Mutating a minibinder against a fimbrial protein

The target is a fimbrial protein, with the sequence: MANKLNNTRHLNIALLGGDHFAREGIAALLKNITPSMQITASFDNYAEIETILAAAPVDVIFLSGMEKYHAGYDCLKYIRKMKVLYPGVLICMYSAPANSWLWIRGEIDAYISLQDPLYHWRASVLKLVDSRYRPLKKPTALSLTPGEWRVLKELRKGLDMRYIAETEQLSYRRVSALKSSAIRKLGLRNKTDLLVFLTS

The starting minibinder is: MTRVERIAEDLIRRFAQVNLAAMTSLKRYKAILSDSEFIKLLSLVIASPRVPDVNREFLISSRRRARREARRRRERGESDD

Here is the predicted structure of the unmutated complex.
């Protein structure tokens, strides 16, 4: 019984994104890194995820952040739905515009850039496999709250703090606190770094 | 040198290392080249000794897919240009 969790078995991998060359390249790379990974699904339609996950076990999904309406923060609702319905599935985002993946860093299990060298891919993939055999970590303090999320989204639209406070029916001081908390969670140092991030 | 041959030299350089970003550039070339030009491009890169086996296997798989798609287009009629 104790060895059941340590059994060397294939991890079932799903690849999701609009670029089949990226998906096929990742499949080839994963096979080169470890024989224990098996690609069981490769698809480009984000709406198919529930059908795919219901039809066969998936341990890790490699998710593109480059698709319109599913990039960075726009993926938040999608990712949270997957975590609720399939809490054992690990999520690795493999592409996103600039640093937009930081919006959801607390919601995903890993991020790897297509630009990263092989040694980084190997290290990240093996760490992800290792995480599969550990107790799942509960959502961290790095996850943005709904209020923090809304403030950043409105700031991204170019709205000022007073307008956001009025629209969200919050005090200016509350909006400022939400913004400051979000900056800390994203790992940004100041307002200038935030503005660069929001416009990326 | 033909356009396809120039692109092939660039891709051989980029595929000399394992590089997923180079793999995604194939989407752009597939969109602008004819089926035969794209298959020739892949064949030129596959033939280079500078390309590591992992990348060569990916390129061979990509060429197989391109050949299947070209065959399916022929069967539907070439008026899809």
């Amino acid at each position: 019984m104790a060895n059941k969790l340590n059994n060397t078995r294939h991890l079932n991998i799903a690849l999701l994104g609009g670029d089949h060359f990226a998906r096929e390249g990742i499949a080839a790379l994963l096979k080169n890194i470890t024989p224990s990974m098996q690609i069981t699904a490769s698809f480009d339609n984000y709406a198919e995820i529930e059908t795919i996950l219901a039809a066969a076990p998936v341990d890790v999904i490699f998710l593109s952040g480059m698709e319109k309406y599913h990039a960075g923060y726009d993926c938040l609702k999608y990712i949270r739905k997957m975590k609720v319905l399939y809490p054992g599935v690990l999520i690795c985002m493999y592409s996103a515009p600039a640093n937009s993946w930081l919006w959801i860093r607390g919601e995903i299990d890993a991020y790897i850039s297509l630009q990263d060298p092989l040694y980084h891919w190997r290290a990240s993939v093996l760490k992800l496999v290792d995480s599969r055999y550990r107790p799942l970590k509960k959502p961290t303090a790095l996850s943005l709250t709904p209020g923090e999320w809304r403030v950043l989204k409105e700031l991204r639209k170019g709205l000022d703090m007073r307008y956001i406070a009025e629209t969200e029916q919050l005090s200016y001081r509350r909006v400022s606190a939400l913004k400051s908390s979000a900056i800390r969670k994203l790992g940004l140092r100041n307002k200038t770094d935030l503005l660069v991030f929001l416009t990326s | 040198m033909t356009r396809v041959e120039r692109i092939a030299e660039d891709l051989i350089r980029r595929f000399a290392q394992v590089n997923l970003a180079a793999m995604t550039s194939l989407k752009r070339y597939k969109a602008i080249l004819s089926d035969s030009e794209f298959i020739k491009l892949l064949s030129l890169v596959i033939a280079s000794p500078r390309v590591p086996d992992v990348n060569r296997e990916f390129l061979i798989s990509s060429r197989r897919r391109a050949r299947r798609e070209a065959r399916r287009r022929r069967e539907r009629g070439e008026s899809d240009d």

Nothing here is measured; every structure and outcome is a computed prediction.

Round 1 mutates binder Thr24 to Ile and Arg65 to Thr. Thr24 rests on target Ala22, while Arg65 lies against target His20 and forms a salt bridge with target Glu24. The variant is predicted to associate far less readily than its parent, the best design so far. It has no reliable bound structure, and the two effects cannot be separated.

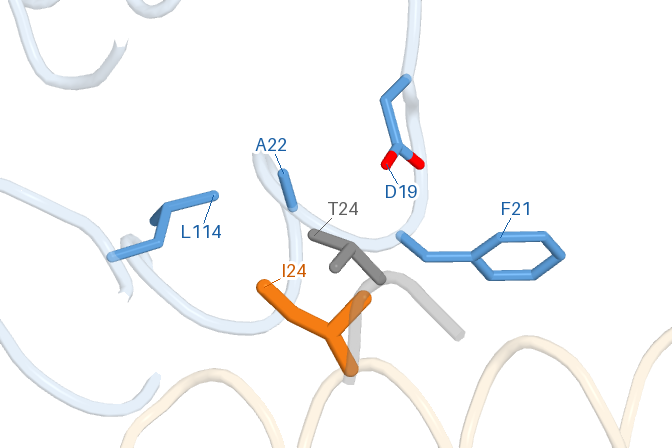
Thr24 to Ile (old side chain gray, new orange), with target Asp19, Phe21, Ala22 and Leu114 in blue. Here and below, any dashes link polar atoms that lie close in one sampled model; the description keeps to bonds found in a majority of the models.

Round 2 mutates binder Leu26, which touches target Phe21, to Ala. Predicted affinity drops sharply, and the binder can no longer be placed with confidence. A lone methyl group probably covers too little of the aromatic ring.

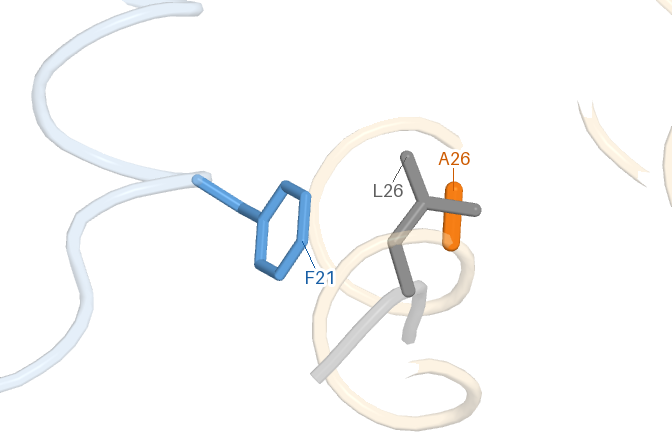
Leu26 to Ala, laid onto the parent's pose, with target Phe21.

Round 3 mutates binder Thr24, on target Ala22, to Val. This is expected to make binding far worse, and no dependable complex emerges. Valine has nearly threonine's shape, so a side chain that branches close to the backbone may be tolerated here only with a hydroxyl.

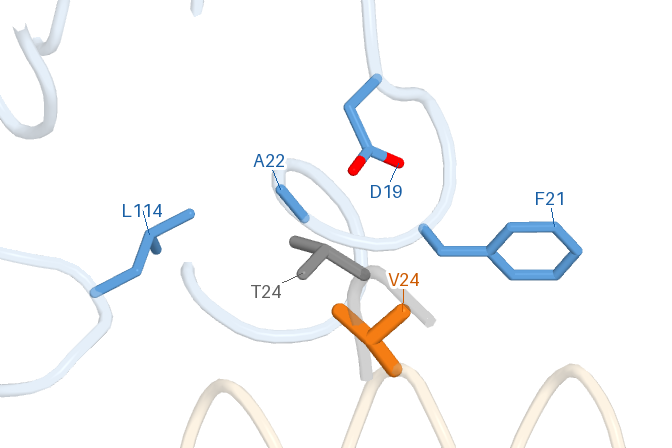
Thr24 to Val, with target Asp19, Phe21, Ala22 and Leu114.

Round 4 mutates binder Arg65, the partner of target His20 and Glu24, to Tyr. The variant is predicted to associate far more readily and becomes the parent. Tyrosine gives up the salt bridge but touches both target His20 and Phe21, and its ring plausibly suits these aromatic neighbours. Binder Thr24 also reaches target Leu114 and binder Ser62 reaches target Phe21, which binder Lys27 leaves.

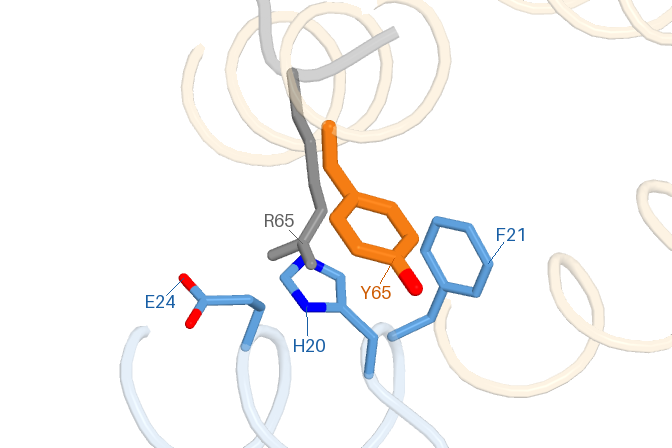
Arg65 to Tyr, with target His20, Phe21 and Glu24.

Round 5 mutates binder Tyr65, lying against target His20 and Phe21, to Ala. Computed affinity falls steeply, with no trustworthy bound structure. Alanine is presumably too short to reach either ring.

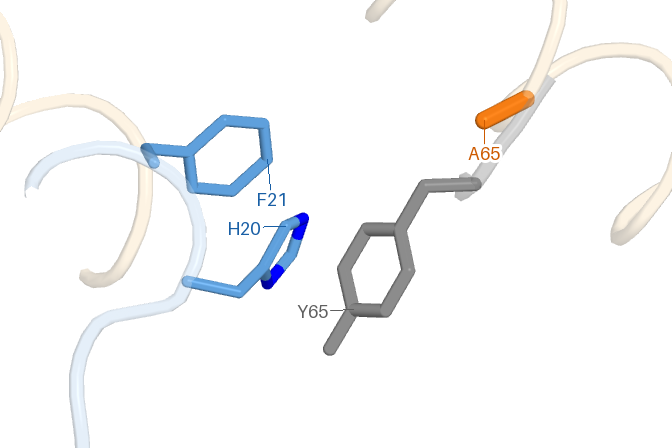
Tyr65 to Ala, with target His20 and Phe21.

Round 6 mutates binder Leu26, on target Phe21, to Val. This makes modelled binding much worse. Valine still touches the ring, and binder Ser61 gains a hydrogen bond to target Glu24, but binder Thr24 loses target Leu114. The shorter side chain may keep its contact only by shifting the surrounding fit.

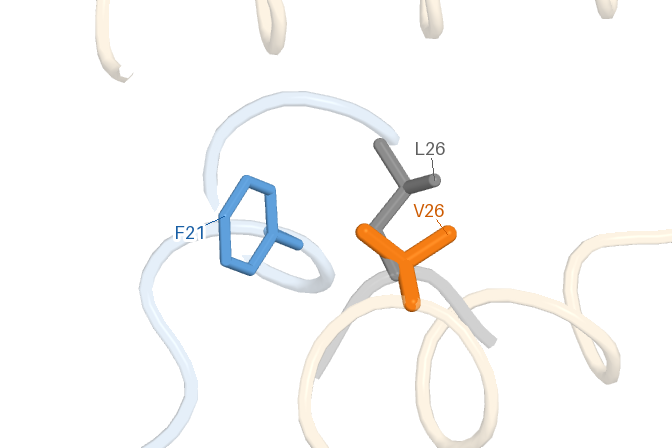
Leu26 to Val, with target Phe21.

Round 7 mutates binder Tyr65, beside target His20 and Phe21, to Leu. The variant is predicted to associate far less readily, and its placement is uncertain. Hydrophobicity alone seems insufficient here; reach, a flat face or a polar tip may matter.

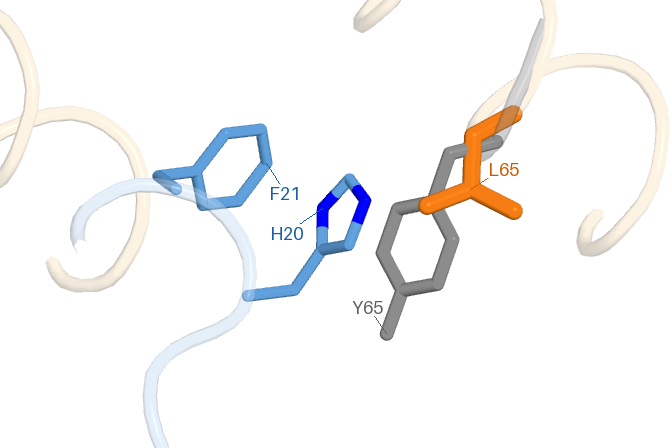
Tyr65 to Leu, with target His20 and Phe21.

Round 8 mutates binder Thr24 to Leu and Asn55 to Leu. Thr24 touches target Ala22 and Leu114, while Asn55 has no consistent partner. Predicted affinity increases, and both mutations are carried forward. Leu24 meets target Met66 and Leu114, and Leu55 grazes target Leu29. Binder Val54 gains target Leu29 and Asn32, while binder Leu20 loses target Gly25 and Ile26. Leucine branches farther out than valine or isoleucine, which may help position 24 reach nonpolar surface, though neither mutation can be credited alone.

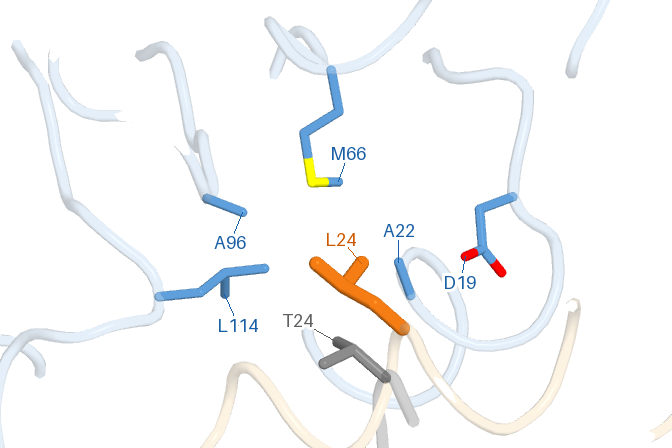
Thr24 to Leu, with target Asp19, Ala22, Met66, Ala96 and Leu114.

Round 9 mutates binder Lys40, which has no lasting target contact, to Glu. Predicted binding is about the same, so the parent stays. Glutamate finds no partner either, although binder Leu20 picks up target Leu118. The reversed charge is probably too distant to matter.

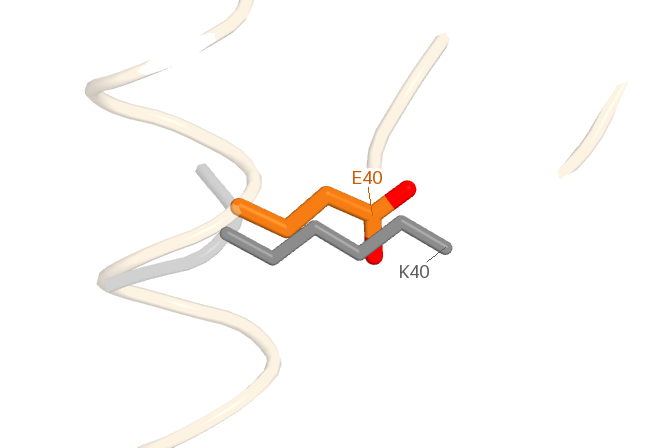
Lys40 to Glu, with no target residue close enough to draw.

Round 10 mutates binder Lys30 to Arg and Phe38 to Leu. Both original residues touch target Phe21. The variant is expected to associate much less readily. Arg30 keeps its contact but Leu38 does not, which suggests the smaller residue opens a gap beside the ring, although neither mutation is tested alone.

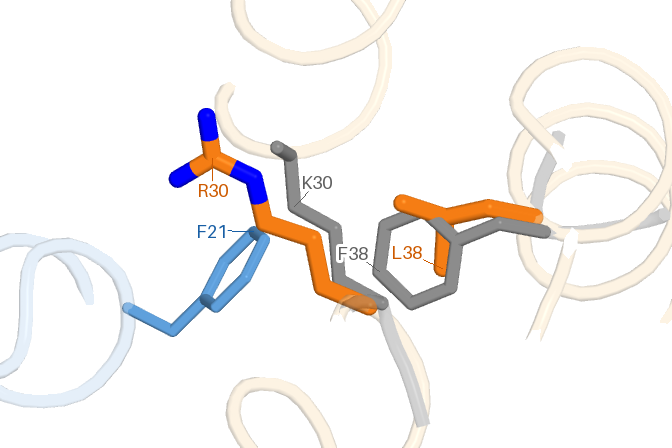
Lys30 to Arg and Phe38 to Leu, with target Phe21.

Round 11 mutates binder Phe58, which lies against target Phe21, Glu24 and Gly25, to Gly. Computed affinity increases, and this variant becomes the parent. Glycine only brushes target Glu24 and Ala28, but binder Leu20 regains target Gly25 and Ile26, and binder Asn19 reaches target Gln115. Glycine usually destabilizes a helix, yet removing the bulky ring may let the rest of the binder settle closer.

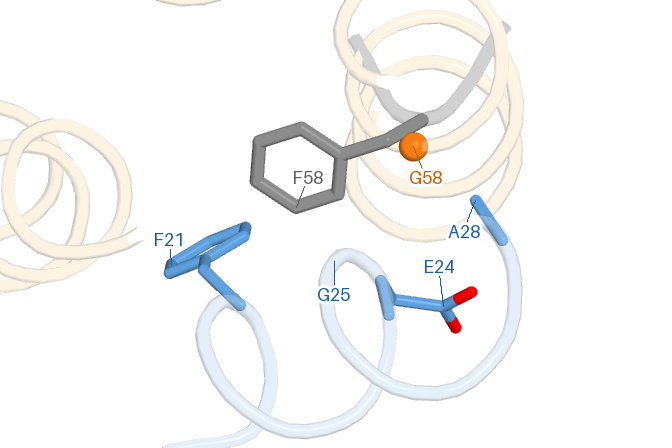
Phe58 to Gly, with target Phe21, Glu24, Gly25 and Ala28.

Round 12 mutates binder Ser61, which touches target Glu24, to Asn. This makes little difference to modelled binding, and the parent is kept. Asparagine holds the same contact, and binder Glu57 gains target Ala28. Either small polar residue seems to suit the acidic neighbour.

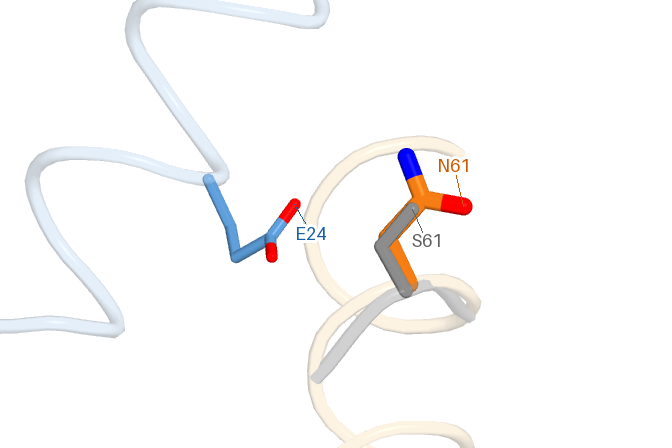
Ser61 to Asn, with target Glu24.

Round 13 mutates binder Leu26, against target Phe21, to Tyr. The variant is predicted to associate far less readily and yields no reliable complex. With two smaller residues and a larger one all faring poorly, the space appears closely matched to leucine.

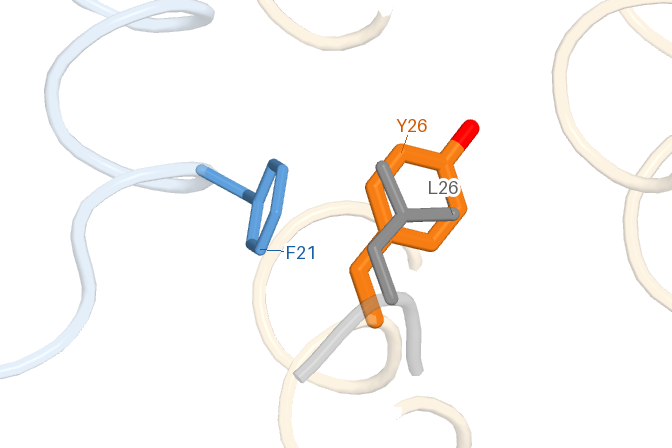
Leu26 to Tyr, with target Phe21.

Round 14 mutates binder Asn19 to Asp and Val54 to Asp. Asn19 touches target Gln115, and Val54 touches target Ala28, Leu29 and Asn32. Predicted affinity decreases greatly. Asp19 loses its partner, and Asp54 keeps only target Leu29 and Asn32. Binder Leu20 loses target Gly25 and Ile26 and its backbone hydrogen bond to target Leu114. New contacts from binder Leu55 and Ser61 do not compensate. Charge against nonpolar surface is a likely cost, but either mutation could be responsible.

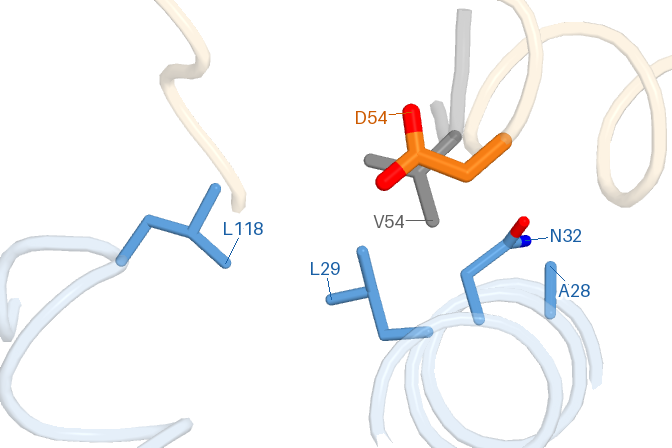
Val54 to Asp, with target Ala28, Leu29, Asn32 and Leu118.

Round 15 mutates binder Ala21 to Gly and Lys27 to Arg. Ala21 shares a backbone hydrogen bond with target Leu114 and touches target Gln115; Lys27 touches target Asp19. The pair leaves expected binding about the same and is not kept. Gly21 retains only the backbone bond. Arg27 adds a salt bridge to target Asp19, a hydrogen bond to the backbone of target Gly18 and contact with target Phe21. Gains and losses may cancel, or the polar bonds may merely replace bonds to water.

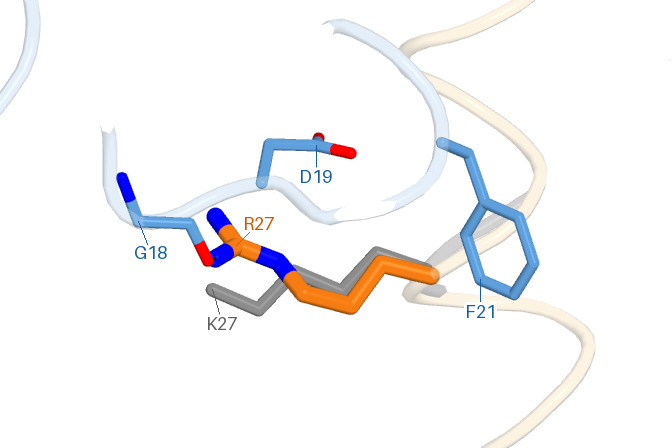
Lys27 to Arg, with target Gly18, Asp19 and Phe21.

Round 16 mutates binder Glu57 to Gln and Tyr65 to Arg. Glu57 grazes target Ala28, and Tyr65 lies on target His20 and Phe21. The variant is predicted to associate about as readily as the parent, which stays. Gln57 keeps the faint contact. Arg65 touches target His20 and bridges to target Glu24, but sits near the like charge of target Arg23. Binder Ser62 gains a hydrogen bond to target Glu24, and binder Ala21 settles against target Leu114. Given round 4, tyrosine's advantage may depend on the surrounding sequence, or Gln57 may compensate; the contacts do not settle it.

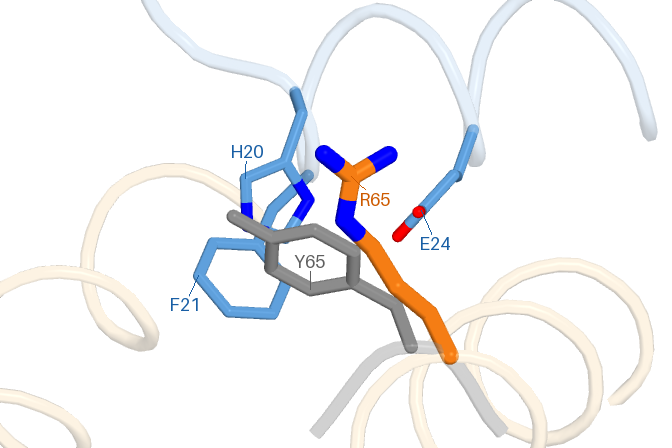
Tyr65 to Arg, with target His20, Phe21 and Glu24.

Round 17 mutates binder Leu20 to Ala. The leucine nestles among target Gly25, Ile26, Leu29, Leu114 and Trp121, with a backbone hydrogen bond to Leu114. Computed affinity falls sharply. Alanine touches only target Leu29, and binder Asn19, Met23 and Leu55 lose contacts too, although binder Ser61 gains a hydrogen bond. Leucine probably anchors the binder in this hydrophobic pocket.

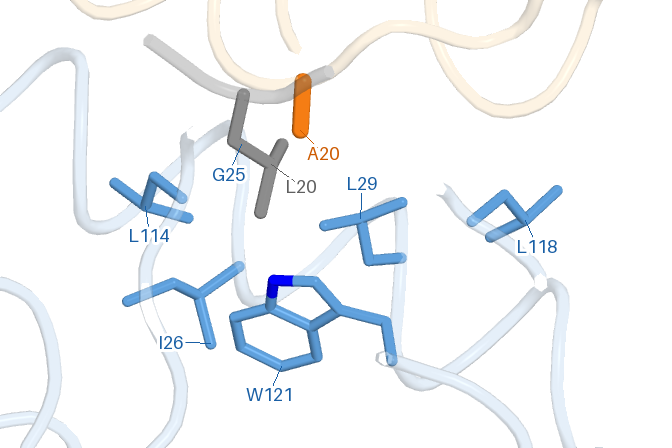
Leu20 to Ala, with target Gly25, Ile26, Leu29, Leu114, Leu118 and Trp121.

Round 18 mutates binder Val18 to Ala and Asn19 to His. In this loop, Val18 touches target Leu118 and shares a backbone hydrogen bond with it, while Asn19 touches target Gln115. The pair makes predicted binding far worse, leaving no dependable bound structure. Either change might disturb the loop's pairing with the target backbone.

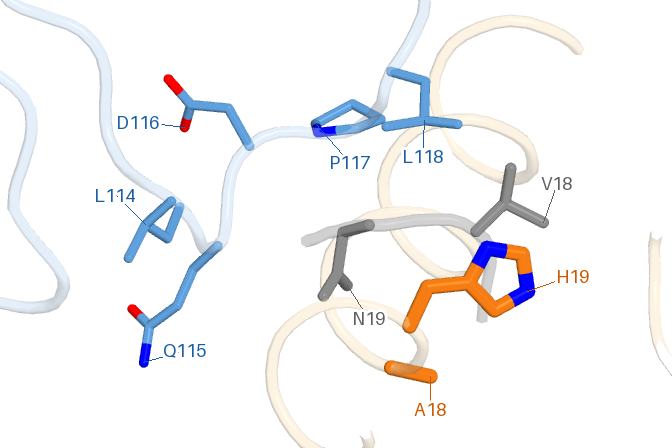
Val18 to Ala and Asn19 to His, laid onto the parent's pose, with target Leu114 through Leu118.

The best design is the round 11 variant, carrying Thr24 to Leu, Asn55 to Leu, Phe58 to Gly and Arg65 to Tyr. It is predicted to bind far better than the start, with a confidently modelled interface.

Its sequence is: MTRVERIAEDLIRRFAQVNLAAMLSLKRYKAILSDSEFIKLLSLVIASPRVPDVLREGLISSRRYARREARRRRERGESDD

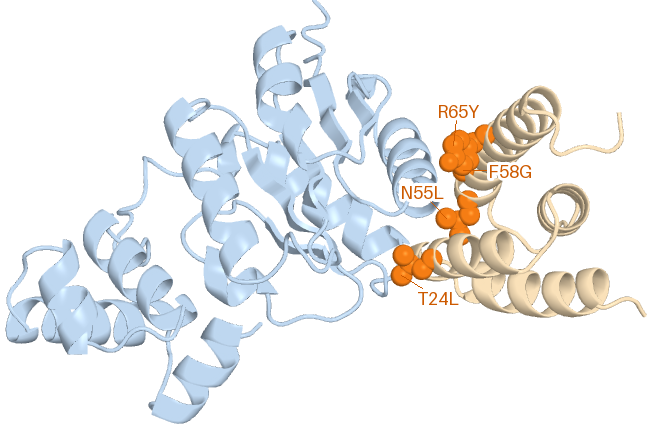
The final complex, target pale blue and binder pale orange, with side chains that differ from the start as orange spheres.

The predictions favor a binder that fills the pocket by target Ile26, Leu29, Leu114 and Trp121 with leucine at position 20, and surrounds target Phe21 with residues including Leu26 and probably Phe38. They also favor keeping binder Val18 and Asn19, along with the backbone hydrogen bonds to target Leu114 and Leu118. Binder position 65 prefers a long side chain with a flat group against target His20: tyrosine, or arginine in some settings. Leucines at binder positions 24 and 55 are favored as a pair, as is glycine over phenylalanine at 58.

In the binder, the predictions argue against shrinking Leu20, resizing Leu26, valine at 24, alanine or leucine at 65, and paired aspartates at 19 and 54. The polar substitutions at 27, 40, 57 and 61, some tested only in pairs, bring no clear gain. Overall, the predictions favor a close nonpolar fit over added salt bridges.